The target is the imidazole glycerol phosphate synthase subunit HisH from Rhodopseudomonas palustris.

Target sequence: MSVAIVDYGSGNLHSAAKAFERAARSMENPEPILVTRDPDQVFRADRVVLPGVGAFADCRKGLDSIDGMVQALNETVRDKARPFFGICVGMQLMATRGKEHVTTDGLNWIAGDVVKIAPDREDLKIPHMGWNTLDPVREHPVLEKLPLGPKGLHAYFVHSFHLAAEHEGDVLARADYGGPVTAVVGKDTAIGTQFHPEKSQRFGLALISNFLKWKP

Starting minibinder sequence: SDEIEDLIEFIFDLIMAMMRKHTLSEKMKQQFRQVMEDIKGMNLRQRIKALQNLYNDIMEEIDAQ

In silico complex, binder last:
Amino acid sequence: MSVAIVDYGSGNLHSAAKAFERAARSMENPEPILVTRDPDQVFRADRVVLPGVGAFADCRKGLDSIDGMVQALNETVRDKARPFFGICVGMQLMATRGKEHVTTDGLNWIAGDVVKIAPDREDLKIPHMGWNTLDPVREHPVLEKLPLGPKGLHAYFVHSFHLAAEHEGDVLARADYGGPVTAVVGKDTAIGTQFHPEKSQRFGLALISNFLKWKP
Amino acid sequence: SDEIEDLIEFIFDLIMAMMRKHTLSEKMKQQFRQVMEDIKGMNLRQRIKALQNLYNDIMEEIDAQ
Repeated sequence: MSVAIVDYGSGNLHSAAKAFERAARSMENPEPILVTRDPDQVFRADRVVLPGVGAFADCRKGLDSIDGMVQALNETVRDKARPFFGICVGMQLMATRGKEHVTTDGLNWIAGDVVKIAPDREDLKIPHMGWNTLDPVREHPVLEKLPLGPKGLHAYFVHSFHLAAEHEGDVLARADYGGPVTAVVGKDTAIGTQFHPEKSQRFGLALISNFLKWKP
Repeated sequence: SDEIEDLIEFIFDLIMAMMRKHTLSEKMKQQFRQVMEDIKGMNLRQRIKALQNLYNDIMEEIDAQ
């Protein structure tokens, strides 16, 4: 019984591993956290975490450079229906495609495009960078009992692009940054956050704990 | 050690990745050097804000290219 954090040359792997290990230690039957670039270990894991930072195309290229990794991810989510958590660009990779400088195919689990955010205030810079609250859109076990809304706890964001989902049912939460940005997506056994739970203090650990308890 | 120091390192790594990937103006390179000097006298919260502002400014220049 394991949680695999995919190492494909992108993402803040040490911080992600530490956050998942910390959350797992608080549980009755802690799942071991494995950082791996081996597609077979990803395929056999009970849960998969896909981190990512930087450009969409660079992250996709990183996945493609590991023979069998994209196939293992698809089989994990589509065939085995194992819980999946995409972080930042790892969430964006769940989309149909990314439109960051060049158009690049995503994993196509969440219908939609990754497009540049467009805040409607001149004083708001791109990227959206810093702490922000989440506005709930749809209930989900991973969001259960989290303090959401304008008076809720804050998550740490750093992104210039977001997943513009085709289906409202795939959006679980948004953030307000001169207009709505997609903060959390979910479909079937996959969820993703645009923010970094490993940098989001108590809020991030609580969300990771909900993910580790989630049995879809 | 501290979650705040970890965040500072993360933001710095984002900045360095962008500076390696893109050709920035001499003005932006000079701003980077000035910020690196300025943060030596700042507390941790101030360092985070300064690095966030620098990253925003770098990305703004990249987007304008």

None of these binders has been made or assayed; every structure and binding effect is a computed prediction.

Trial 1 makes the substitutions M18R, Q52E and E60A in the starting binder. The variant ranks better and becomes the parent, the design on which further substitutions are made and against which they are judged. In helix 3, Glu52 keeps the glutamine's contact with target Met129 and its hydrogen bond to target Tyr156, and now also lies against that tyrosine. Arg18, in helix 1, grazes target Gly54, while position 60 stays off the interface. A carboxylate is a good acceptor for a tyrosine hydroxyl, but the gain cannot be assigned to any one substitution.

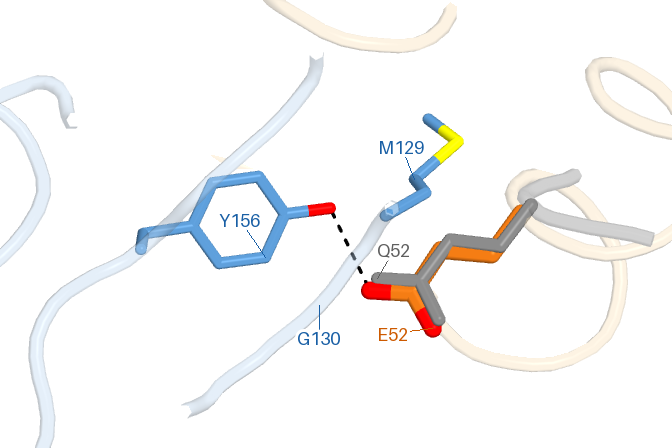
Q52E, with the old side chain in gray, the new one in orange, and target Met129, Gly130 and Tyr156 in blue. The close-ups each come from a single predicted structure, whose polar contacts are dashed; some don't hold up in repeat predictions, and the text doesn't count them.

Trial 2 combines E3Q, K21H and M59W, and ranks slightly worse, so the parent stays. In helix 3, Trp59 extends the methionine's contact with target Pro127 to Lys116, Ile126 and Ser160. Helix 1, however, gives up salt bridges: Gln3 leaves target Arg22 for backbone hydrogen bonds, His21 lets go of target Asp58, and binder Asp6 trades target Ser15 and Lys199 for Lys18. The rearranged charge pairs may outweigh the added packing.

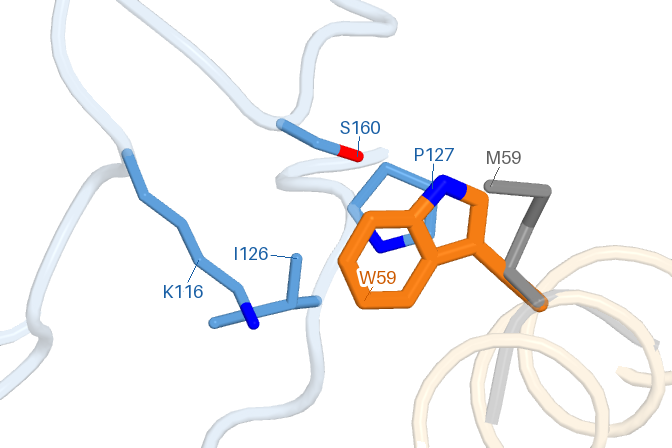
M59W beside target Lys116, Ile126, Pro127 and Ser160.

With E3D, M16E and I58L, trial 3 ranks level with the parent and is not kept. Asp3, a methylene shorter than glutamate, loses the salt bridge to target Arg22 and only brushes target Gln201. Binder positions 16 and 58 have no lasting contact with the target before or after. The Arg22 pairing therefore seems to be worth little, as is common for salt bridges that compete with water.

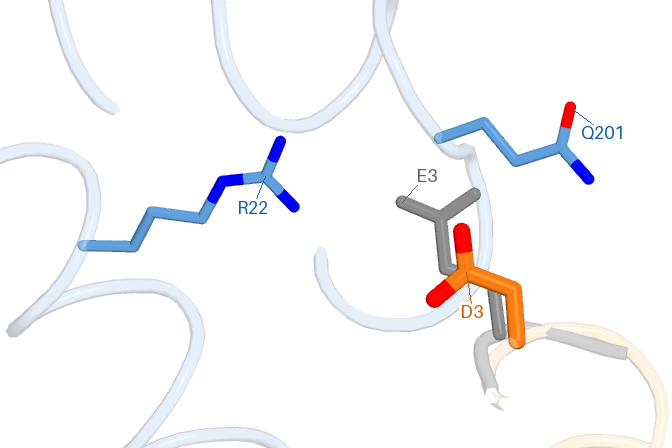
E3D with target Arg22 and Gln201.

Trial 4 introduces E3N, N56Y and M59Y, which together are predicted to impair binding greatly, and the parent stands. In helix 3, Tyr56 reaches beyond target Lys125 to Ile126, Pro127 and Met129, hydrogen bonding to the proline's backbone, while Tyr59 bonds to target Ser160. Meanwhile, Asn3 leaves target Arg22, binder Tyr55 loses target Val158, and binder Asp57 loses its salt bridge to target Lys125. The bulky rings may gain their contacts by displacing their neighbors.

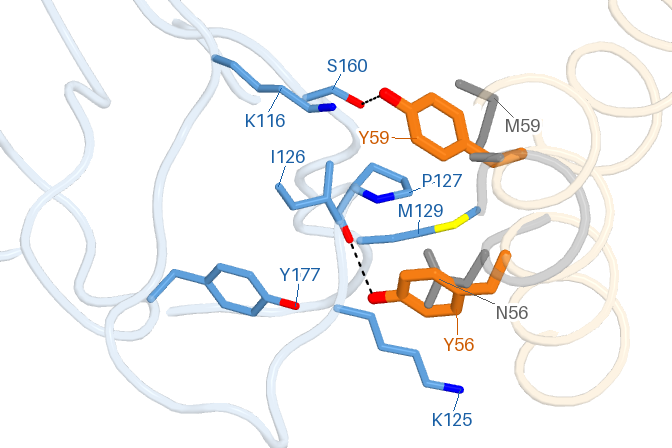
N56Y and M59Y among target residues including Lys125, Pro127, Met129 and Ser160.

In trial 5, E3H, L7Y and R18Y give a design that ranks far worse and is dropped. It cannot be placed reliably on the target, so its contacts cannot be read. In the parent, Leu7 of helix 1 nestles among target Trp131, Tyr156 and Lys199. Tyrosine may be too large or too polar for that spot, although the other substitutions could share the blame.

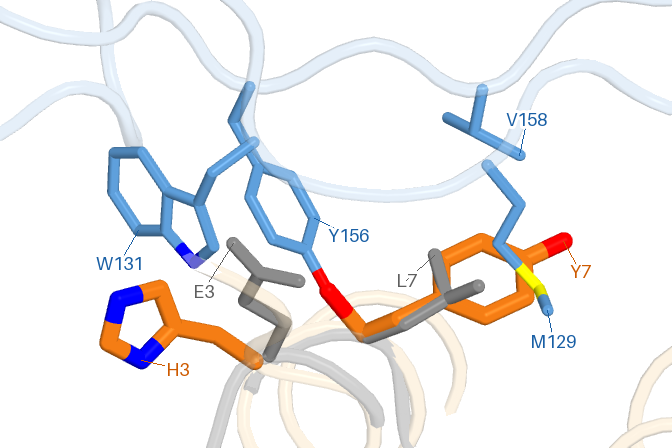
L7Y and E3H, with the old binder laid onto the new pose, near target Met129, Trp131, Tyr156 and Val158.

Trial 6 pairs I11M with Y55F and ranks far worse, leaving the parent in place. Met11, in helix 1, meets target Met129 as isoleucine does. Phe55 keeps the tyrosine's contacts with target Pro127 and Met129 but loses Val158. Binder Glu3, Leu7 and Phe10 also part from target Arg22, Trp131 and Asn12, respectively. Both substitutions look conservative, yet losing a rigid branched side chain, a hydroxyl or both may change how the helices sit.

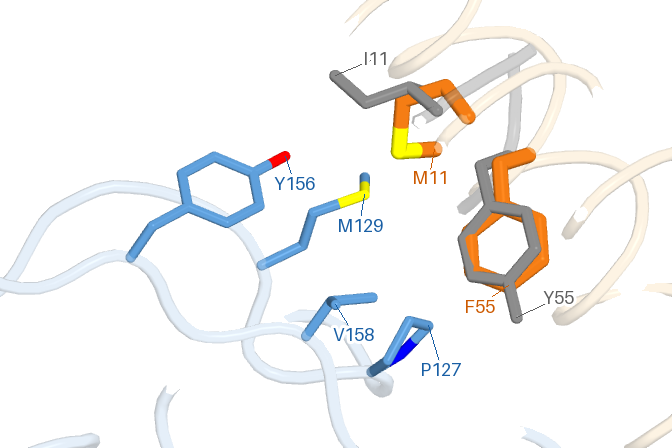
Y55F and I11M with target Pro127, Met129, Tyr156 and Val158.

Trial 7, H22Y with N56Q, is predicted to improve binding slightly, and both substitutions enter the parent. Where Asn56 meets only target Lys125, Gln56 also reaches Pro127 and Met129 and hydrogen bonds to the Pro127 backbone. The extra methylene plausibly brings the amide to that backbone without the bulk of a tyrosine. Tyr22, in a binder loop, makes a glancing contact with target His101 and may also contribute.

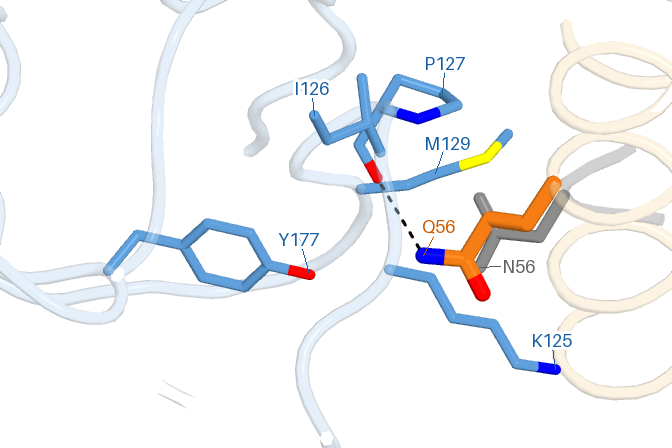
N56Q beside target Lys125, Ile126, Pro127, Met129 and Tyr177.

Trial 8 makes E3D and R18A, with no appreciable change in rank, and neither is retained. Asp3 again gives up target Arg22, and Ala18 loses the arginine's faint contacts with target Gly54 and Ala55. Neither parent side chain appears essential, which also makes Arg18 a less likely source of the gain in trial 1.

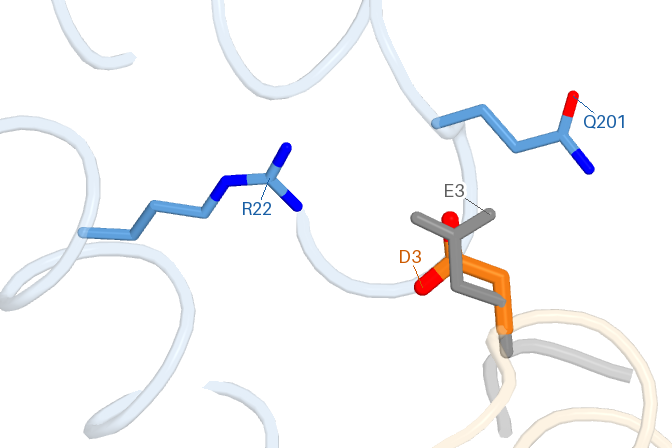
E3D near target Arg22 and Gln201.

F10W, F32Y and D57E, in trial 9, leave predicted binding about the same, so the parent is unchanged. Phe10 of helix 1 sits among target Asn12, Val53, Val158, His196 and Lys199, and tryptophan occupies much the same site, exchanging Val53 for Tyr156. Glu57 preserves the salt bridge to target Lys125, and position 32, in helix 2, is off the interface. The site seems to accept a larger aromatic ring, even though binder Asp6 loses its bonds to target Ser15 and Lys199.

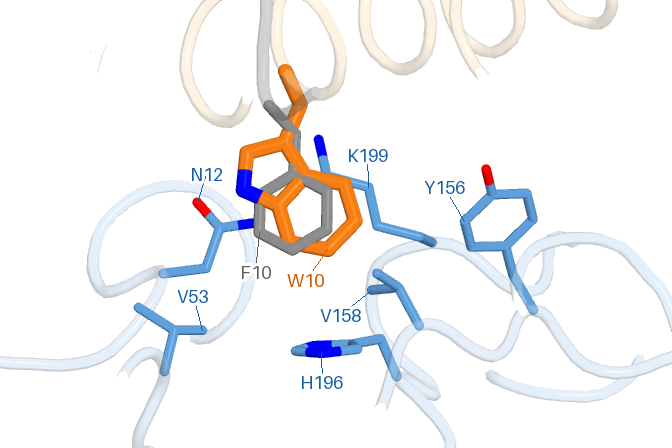
F10W among target Asn12, Val53, Tyr156, Val158, His196 and Lys199.

Trial 10 brings together R18A, M19F and L24F, ranks on a par with the parent, and is set aside. Ala18 removes only marginal contacts with target Gly54 and Ala55. Neither position 19 in helix 1 nor position 24 in the loop engages the target with either side chain, so the added rings presumably have nothing there to bury against.

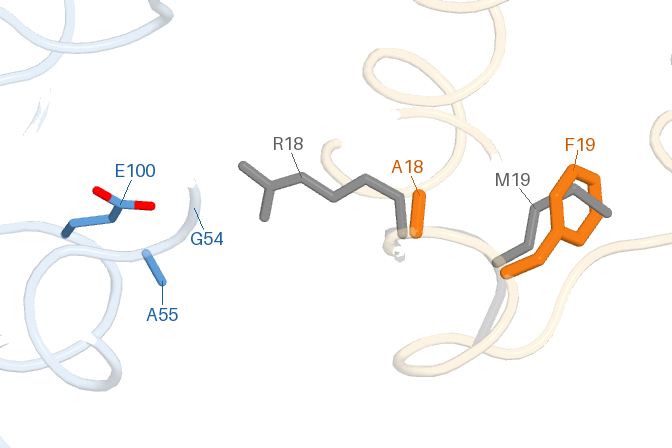
R18A and M19F with target Gly54, Ala55 and Glu100.

For trial 11 the substitutions are R33K, G41T and M59Q. The rank hardly moves, and none is carried forward. Positions 33 and 41 lie in helix 2, clear of the target. Gln59 rests against target Pro127 just as methionine does, suggesting that a polar side chain of similar length can supply this contact.

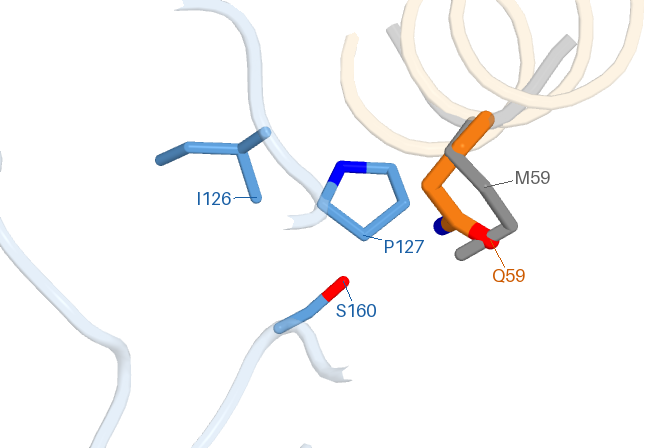
M59Q beside target Ile126, Pro127 and Ser160.

Trial 12 changes helix 3 with Y55F, Q56D and M59F, and ranks far worse than the parent, which is kept. Asp56 retains only target Lys125, losing Pro127 and Met129. Unlike glutamine, a charged aspartate cannot donate a hydrogen bond to the proline's backbone carbonyl. Phe55 keeps the tyrosine's neighbors, and Phe59 broadens the methionine's contacts, while binder Glu3 and Asp6 lose their original salt bridges. The missing amide is a plausible cause, but Y55F also appeared in trial 6 and remains suspect.

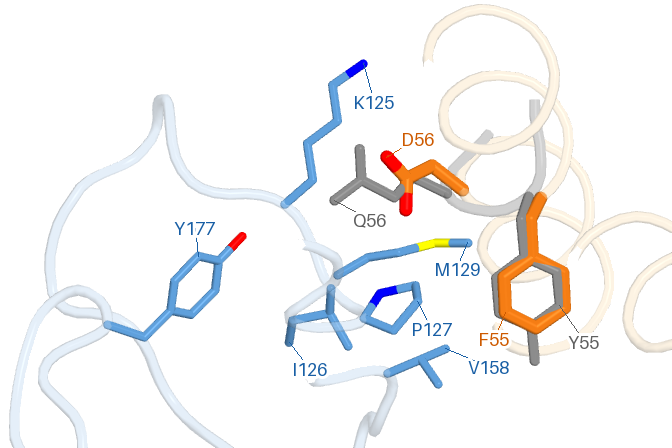
Q56D and Y55F with target residues including Lys125, Pro127, Met129 and Val158.

Trial 13 applies D6Y, L14F and Q56Y, a set predicted to impair binding severely, and it is discarded. No dependable model of the complex emerges. In the parent, Asp6 bonds to target Ser15 and Lys199, Leu14 leans on target Val158, and Gln56 bonds to the backbone of target Pro127. Aromatic rings at all these positions may overcrowd the interface, but their effects cannot be separated.

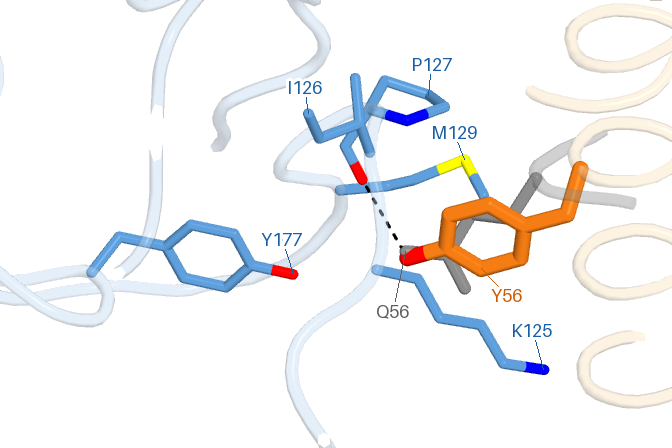
Q56Y near target Lys125, Ile126, Pro127, Met129 and Tyr177.

In trial 14, F32Y and M59F rank essentially even with the parent and are not adopted. Tyr32 stays away from the target, while Phe59 adds target Lys116, Ile126 and Ser160 to the contact with Pro127. Wider contact here brings no evident reward. The result also suggests that the drop in trial 12 owes more to Y55F, Q56D or both than to M59F.

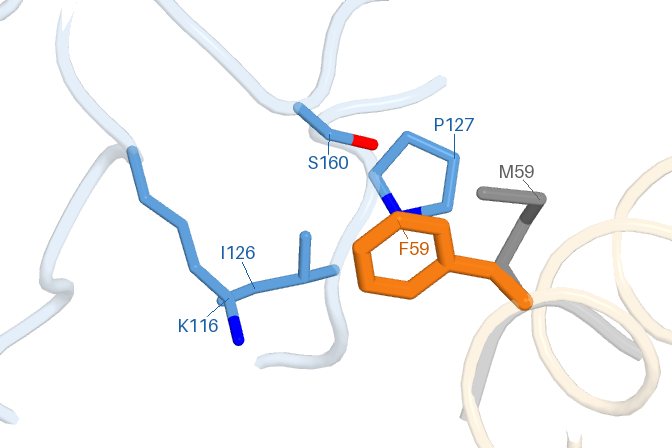
M59F with target Lys116, Ile126, Pro127 and Ser160.

Trial 15 combines F12I, R18Q and Q31K, ranks slightly better, and supplies the new parent. Position 12 in helix 1 and position 31 in helix 2 make no persistent contact with the target in either form, and Gln18 drops the arginine's light touch on target Gly54 and Ala55. The contacts do not explain this small gain.

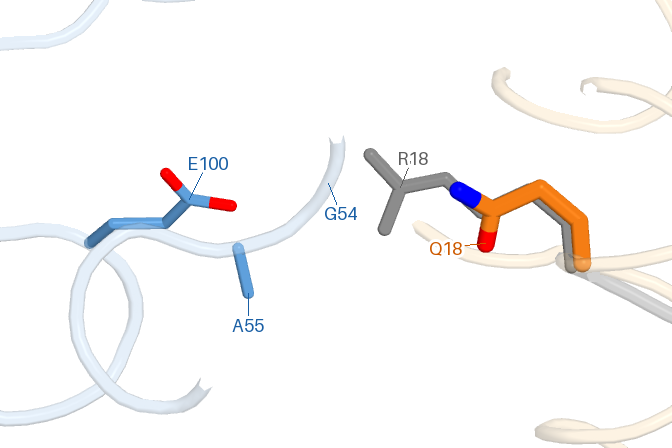
R18Q near target Gly54, Ala55 and Glu100.

With L7I, F10Y and E52F, trial 16 ranks far worse and is not kept. The binder's placement is too uncertain to interpret, so only the parent's contacts offer clues. Ile7 moves a branch point beside target Trp131 and Tyr156, Tyr10 brings a hydroxyl to a site lined partly by target Val53 and Val158, and Phe52 cannot reproduce the hydrogen bond to target Tyr156. Any of these might spoil the fit.

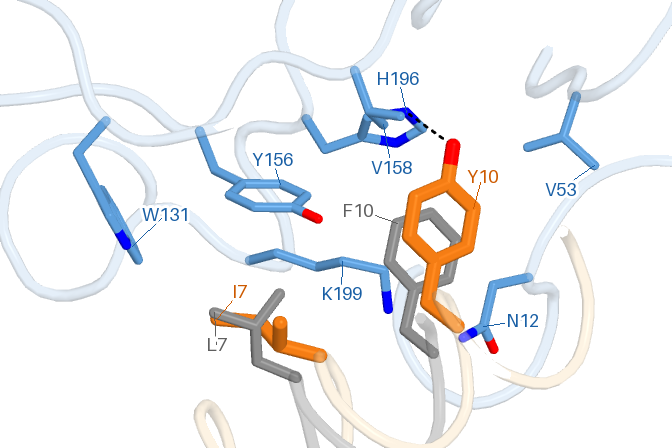
F10Y and L7I among target residues including Val53, Trp131, Tyr156, Val158 and His196.

Trial 17 makes L7V, E52V and Q56E, and is predicted to impair binding greatly, so the parent remains. Val7 still meets target Trp131, Tyr156 and Lys199. Val52 keeps target Met129 but loses Tyr156, and Glu56 loses target Pro127 along with the backbone hydrogen bond. Binder Asp57 also parts from target Lys125. Glutamate has glutamine's length but no donor group, so the result fits a need for hydrogen bonding at positions 52 and 56, without isolating either.

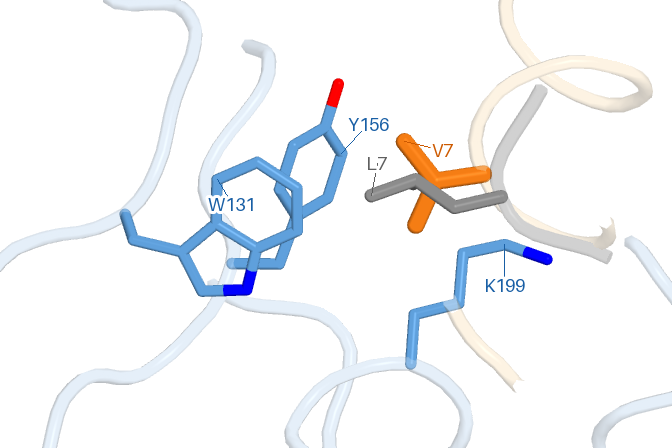
L7V beside target Trp131, Tyr156 and Lys199.

In trial 18, E3D, D6T and F10L produce a variant that ranks far worse and is rejected. Leu10 retains only target Lys199, losing the ring's contacts with Asn12, Val53, Val158 and His196. Thr6 hydrogen bonds to target Lys199 but gives up the salt bridge and the bond to target Ser15. Because E3D is tolerated in trials 3 and 8, and the Asp6 bonds lapse harmlessly in trial 9, the missing aromatic ring is the likeliest cause, though this is an inference.

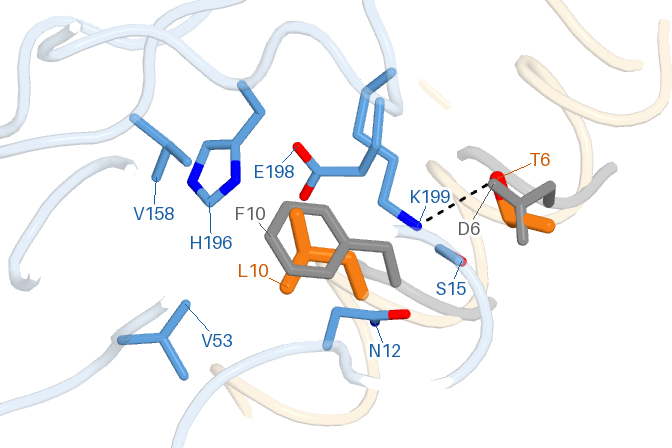
F10L and D6T with target residues including Asn12, Ser15, Val53, His196 and Lys199.

The best design overall is the one from trial 15. It carries F12I, M18Q, H22Y, Q31K, Q52E, N56Q and E60A relative to the start, ranks far better than the start, and has a confidently predicted interface.

Final sequence: SDEIEDLIEFIIDLIMAQMRKYTLSEKMKQKFRQVMEDIKGMNLRQRIKALENLYQDIMAEIDAQ

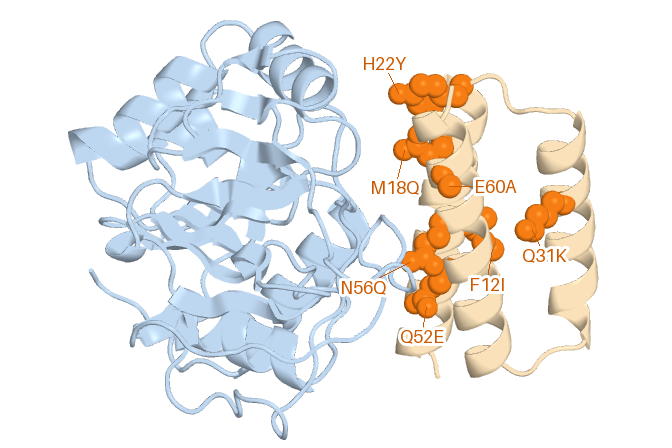
The final complex, with the target in pale blue, the binder in pale orange, and side chains that differ from the start as orange spheres.

Against this target, the predictions favor a closely fitted hydrophobic face built from binder helices 1 and 3. Position 10 is best served by phenylalanine or tryptophan, set among target Asn12, Val158, His196 and Lys199. Around it, the favored arrangement has Leu7 against target Trp131 and Tyr156, Ile11 against target Met129, Leu14 against target Val158, and Tyr55 across target Pro127, Met129 and Val158.

Beside that face, the predictions favor well-placed hydrogen bonds: an acceptor such as Glu52 for target Tyr156, and a slender donor, Gln56, for the backbone of target Pro127. Binder Asp6, Lys21, Asp57 and Asp63 pair with target Lys199, Asp58, Lys125 and Lys116, respectively, though the value of each pair is uncertain. The salt bridge from binder Glu3 appears dispensable, position 18 is permissive, and position 59 accepts methionine, glutamine or phenylalanine.

The changes to avoid are those recurring in, or most suspect in, the lowest-ranked designs: replacing binder Leu7, putting leucine or tyrosine at position 10, making position 52 hydrophobic, removing the Tyr55 hydroxyl, and placing an acid or tyrosine at position 56. Each was tried only alongside other substitutions, so these are predicted tendencies, with no single effect established.